Designing a nanobody against a galectin-3-like protein

The target is galectin-3-like isoform X1 from Rhinatrema bivittatum, possibly a single domain of it.

Target sequence: MADVQRSEYRKPLNLFMDHRIKITVVGELLVNSNRFSINLVKDDKNTALHFNPRIRDSRTIVCNTKIDGVWGQEEKQEDNVPFTSGQKFKIDIECEEDYFKVYVDGKHVVTYKARYKPMSDINFLTVTGDFTVTQASISRKY

Starting nanobody: EVQLVESGGGLVQAGGSLRLSCVASGIGASLEFMAWYRQPPGNERDWVATIFDDRTRYADSVKGRFTVSRDNAKNTLYLQMNSLEPEDTATYYCWDFNRDIWGQGTLVTVSS

Residues are numbered sequentially along each chain, without an antibody numbering scheme. All structures and binding effects here are computed, and none has been tested by experiment.

The starting binder covers a target loop containing L15 and F16, along with neighboring strands. The binder's F33 (CDR1), T50 and F52 (CDR2) and F97 (CDR3) gather around the target's F16, while framework W47 meets L15. Binder residues D53 and R55 form salt bridges with the target's R140 and D18, respectively. Each candidate is made from, and compared with, the best design so far, called the baseline.

1. What does D53->Y/F97->Y do? The binder's D53 pairs with the target's R140, while F97 touches K11, L13, F16, S137 and I138 and hydrogen-bonds to K11 through its backbone. Result: The candidate is expected to be a much stronger binder and becomes the baseline. Y53 lies against R140 without a salt bridge. Y97 gives up L13 and S137 but gains contact with P12 and a hydrogen bond to its backbone. That bond plausibly helps, though this pair cannot apportion the credit.

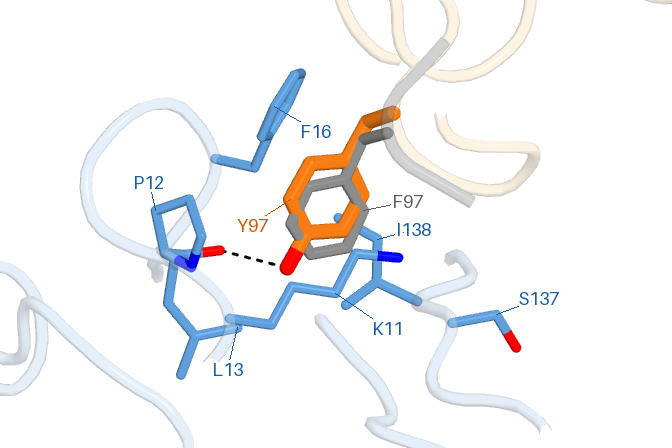
F97->Y near target K11, P12, F16 and I138, with the old side chain gray, the new one orange and target residues blue. Only one of the repeated predictions is pictured each time, with dashes for its possible hydrogen bonds; only those that persist from model to model count as bonds in the text.

2. How does Y53->A/R55->N fare? In CDR2, Y53 rests on the target's R140, and R55 pairs with D18 while sitting near the like-charged R20. Result: The calculation disfavors it. A53 still reaches R140, but N55 only grazes D18 and R140, and a salt bridge from the binder's D54 to R140 disappears. Lost charge pairing and a smaller surface at 53 may both cost.

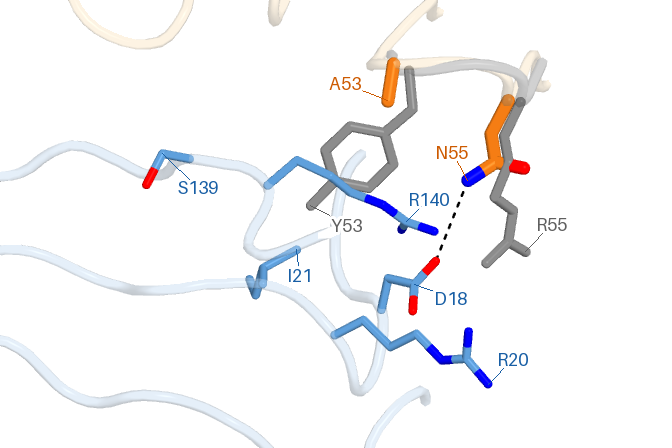
Y53->A/R55->N with target D18, R20 and R140.

3. What about T50->L/N98->F? The binder's T50 touches the target's L15 and F16; N98 in CDR3 touches S137 and I138 and hydrogen-bonds to the I138 backbone. Result: Predicted affinity falls sharply. No reliable binding position emerges, so contacts cannot explain it. Leucine may crowd the loop, and phenylalanine cannot make asparagine's side-chain hydrogen bonds.

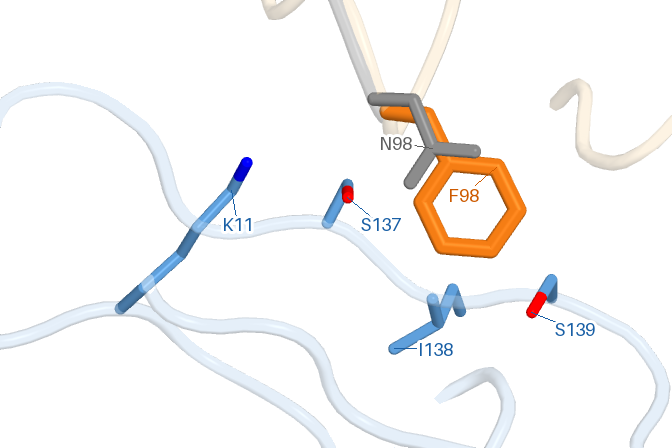
N98->F, laid onto the earlier pose, with target K11, S137, I138 and S139.

4. Does E32->D/F33->I change the fit of CDR1? E32 has no lasting target contact, while F33 meets the target's F16, I138 and S139. Result: The pair is expected to enhance affinity and is carried forward. D32 also stays clear of the target, and I33 keeps F16 and I138. The binder's F52 gains I138 and W95 gains P12, although N98 loses some contact with I138. The smaller isoleucine may let its neighbors settle closer, but neither replacement is tested alone.

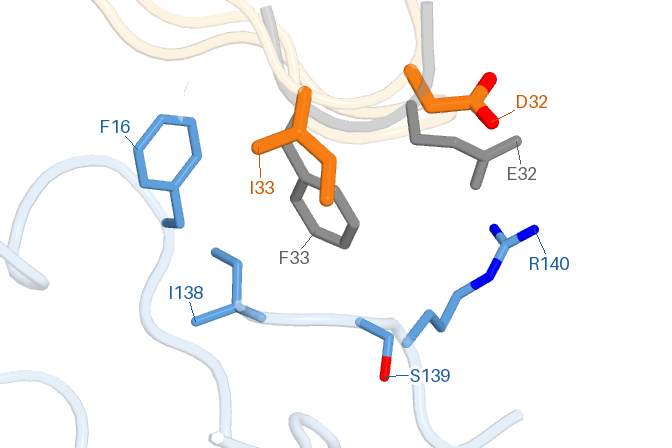
E32->D/F33->I with target F16, I138 and S139.

5. What follows from T50->V/F52->Y? The binder's T50 now touches only the target's F16, while F52 reaches F16, I21, I138 and R140. Result: This is expected to be a weaker binder. V50 adds L15, but Y52 retains only F16, and framework Y37 loses L15. The added hydroxyl may suit this largely nonpolar spot poorly, though valine could share the blame.

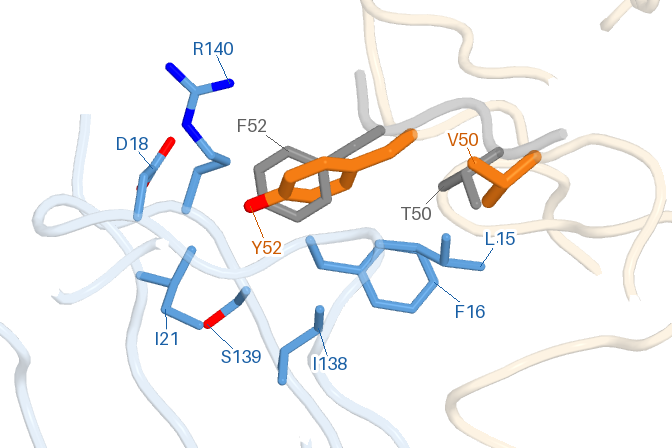
T50->V/F52->Y with target L15, F16, I21, I138 and R140.

6. How does R57->M/W95->F compare? R57 in CDR2 hydrogen-bonds to the backbone of the target's N14, and W95 in CDR3 rests against P12. Result: It is strongly disfavored by the calculation. M57 meets L15 and F16, while F95 makes no steady contact. New interactions with the target's N14 and K11 appear elsewhere, but the binder's Y37, T50 and F52 lose nonpolar contacts. These losses, with the missing arginine bond and tryptophan surface, apparently outweigh the gains.

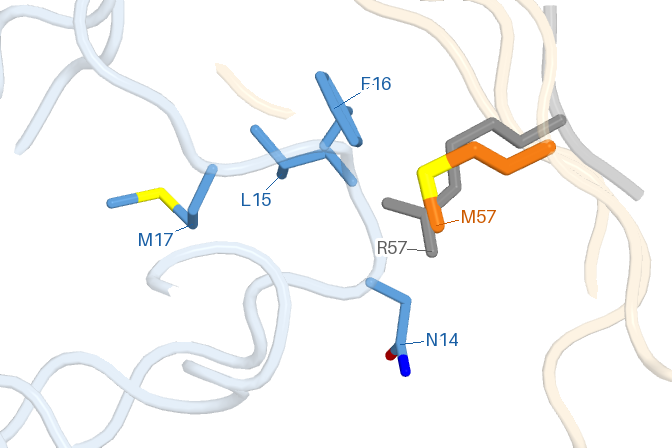
R57->M with target N14, L15 and F16.

7. What happens with Y53->R alone? The binder's tyrosine lies against the target's R140. Result: The replacement is expected to reduce affinity greatly. The binder adopts a different pose, in which R53 has no consistent partner. Repulsion between the two arginines in the original pose is a plausible cause.

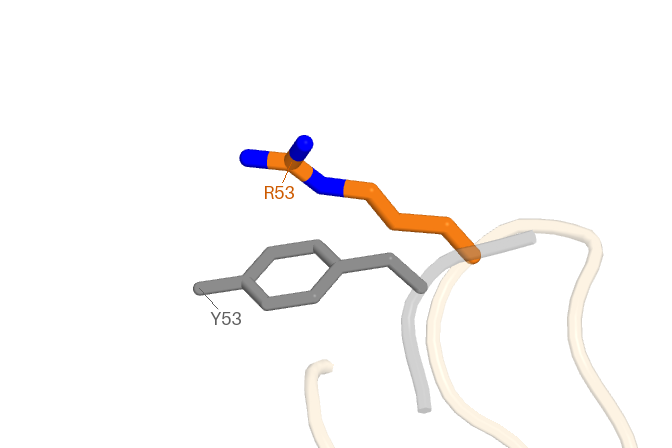
Y53->R, with the old binder laid onto the new pose and no target residue close enough to draw.

8. And with N98->L? The binder's asparagine touches the target's S137 and hydrogen-bonds to the I138 backbone. Result: A much weaker binder is predicted. The pose changes, and L98 ends up against R20. Leucine is similar in size but nonpolar, which suggests that the hydrogen bond helps hold CDR3 on this strand.

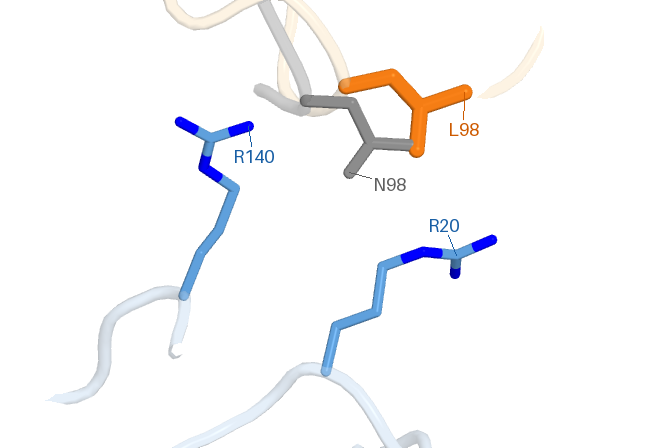
N98->L, with the old binder laid onto the new pose, near target R20 and R140.

9. Does I51->L matter? This CDR2 residue only brushes the target's F16. Result: Expected affinity is essentially unchanged, and the baseline stays. L51 makes the same marginal contact, as might be expected for similar side chains contributing little to the interface.

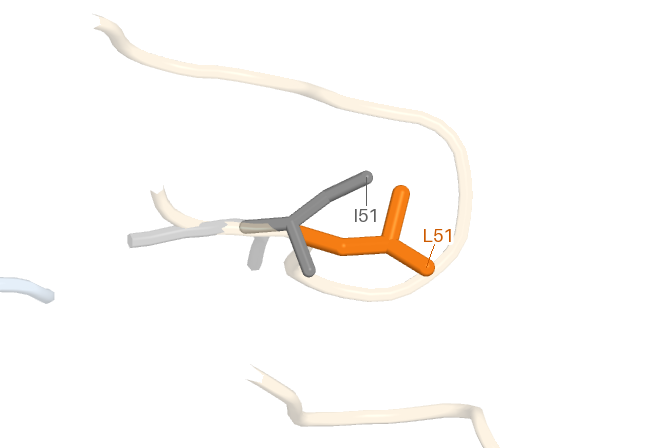
I51->L, with no target residue close enough to draw.

10. What does I51->F/Y97->D bring? The binder's I51 skims the target's F16, whereas Y97 touches K11, P12, F16 and I138 and hydrogen-bonds with K11 and P12. Result: The calculation strongly disfavors the pair and finds no dependable pose. Aspartate removes a large ring and puts charge in a mostly nonpolar site, a likely cost, though F51 may also interfere.

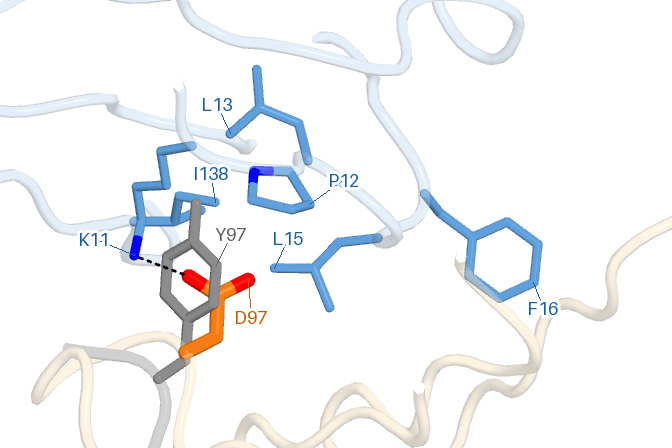
Y97->D with target K11, P12, F16 and I138.

11. What if the pairing is A35->V/Y97->D? A35 in CDR1 has only slight contact with the target's F16, and Y97 sits between K11, P12, F16 and I138. Result: Affinity is expected to drop steeply, again without a settled pose. The replacement shared with the previous candidate points to D97, although it is never tested alone.

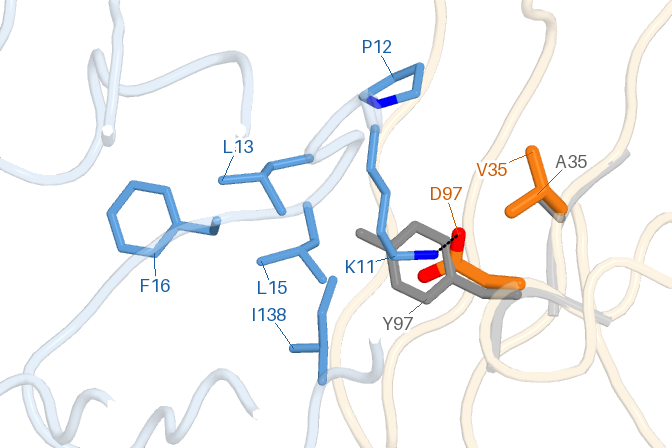
A35->V/Y97->D with target K11, P12, F16 and I138.

12. What is the effect of Y97->F? This removes only the hydroxyl from the binder residue that touches the target's K11, P12, F16 and I138. Result: The change is expected to reduce affinity. F97 keeps K11, F16 and I138 but loses both the contact and the hydrogen bond with P12. This isolates a predicted benefit of tyrosine, probably from its hydroxyl reaching the P12 backbone.

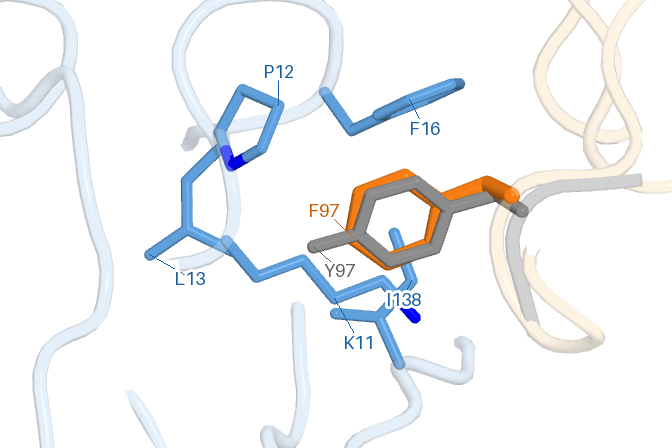
Y97->F with target K11, P12, F16 and I138.

13. Where does Y53->M/R55->T lead? The binder's Y53 contacts the target's R140, and R55 forms a salt bridge with D18. Result: The candidate is expected to bind more weakly. M53 keeps R140 and T55 touches F16, but the salt bridges to D18 and R140 vanish, as do the contacts of Y37 with L15 and F52 with I138. Flexible methionine and neutral threonine seem poor substitutes together.

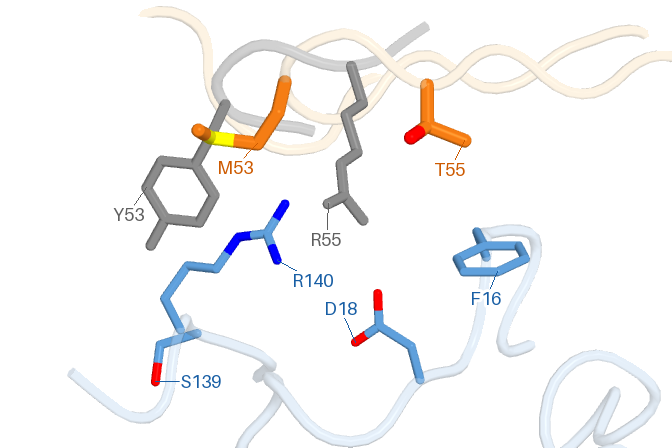
Y53->M/R55->T with target F16, D18 and R140.

14. How does T50->P turn out? The CDR2 threonine touches the target's F16. Result: Proline is favored by the calculation and enters the baseline. P50 contacts both L15 and F16. The binder's F52 and R55 gain H19, and R57 takes over the D18 salt bridge from R55, while F52 loses I138 and D54 loses its bridge to R140. The compact, rigid ring may fit the target loop while repositioning CDR2.

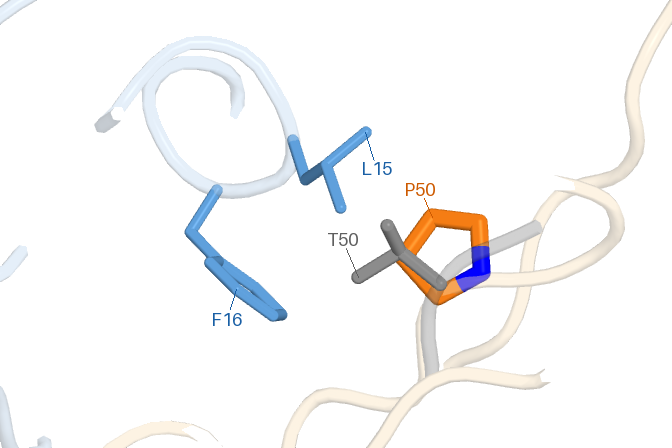
T50->P with target L15 and F16.

15. What comes of I33->G/P50->L? The binder's I33 touches the target's F16 and I138, and P50 touches L15 and F16. Result: This is expected to be a far weaker binder. G33 has no stable contact, and L50 keeps only L15. The earlier CDR2 salt bridges return, but the H19 contacts go. Both positions let go of F16, which probably accounts for much of the decline.

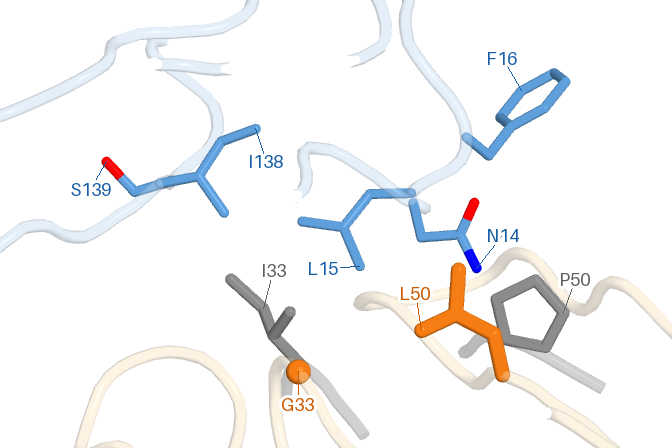
I33->G/P50->L with target L15, F16 and I138.

The best design overall is candidate 14, which carries E32->D/F33->I/T50->P/D53->Y/F97->Y. It has a confidently modeled interface and is expected to bind much more strongly than the starting nanobody.

Final sequence: EVQLVESGGGLVQAGGSLRLSCVASGIGASLDIMAWYRQPPGNERDWVAPIFYDRTRYADSVKGRFTVSRDNAKNTLYLQMNSLEPEDTATYYCWDYNRDIWGQGTLVTVSS

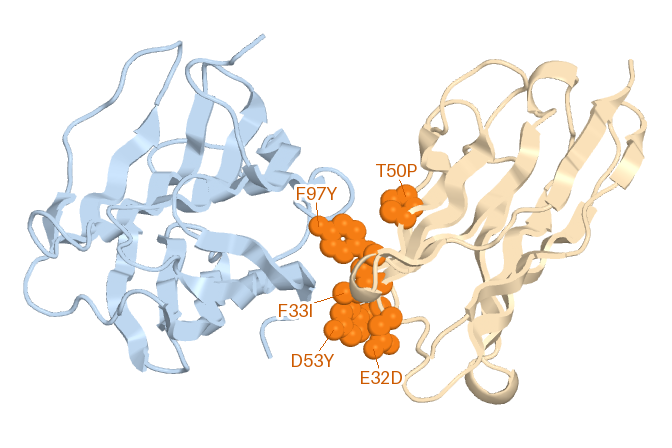
The final complex, with the target pale blue, the binder pale orange and side chains that differ from the start as orange spheres.

The predictions favor nonpolar cover over the target's L15 and F16: binder Y37, W47 and a compact P50 on L15, and I33, P50, F52 and Y97 around F16. Along the strands, they favor tyrosine at binder position 97 and asparagine at 98, which hydrogen-bond to the backbones of the target's P12 and I138. In CDR2, they favor Y53 against the target's R140 and an arginine paired with D18, with R55 and R57 both retained.

The calculations argue against arginine at binder position 53, leucine at 98 and removing the hydroxyl at 97. Aspartate at 97, leucine at 50, glycine at 33 and tyrosine at 52 also look unpromising, though each appears only alongside another replacement.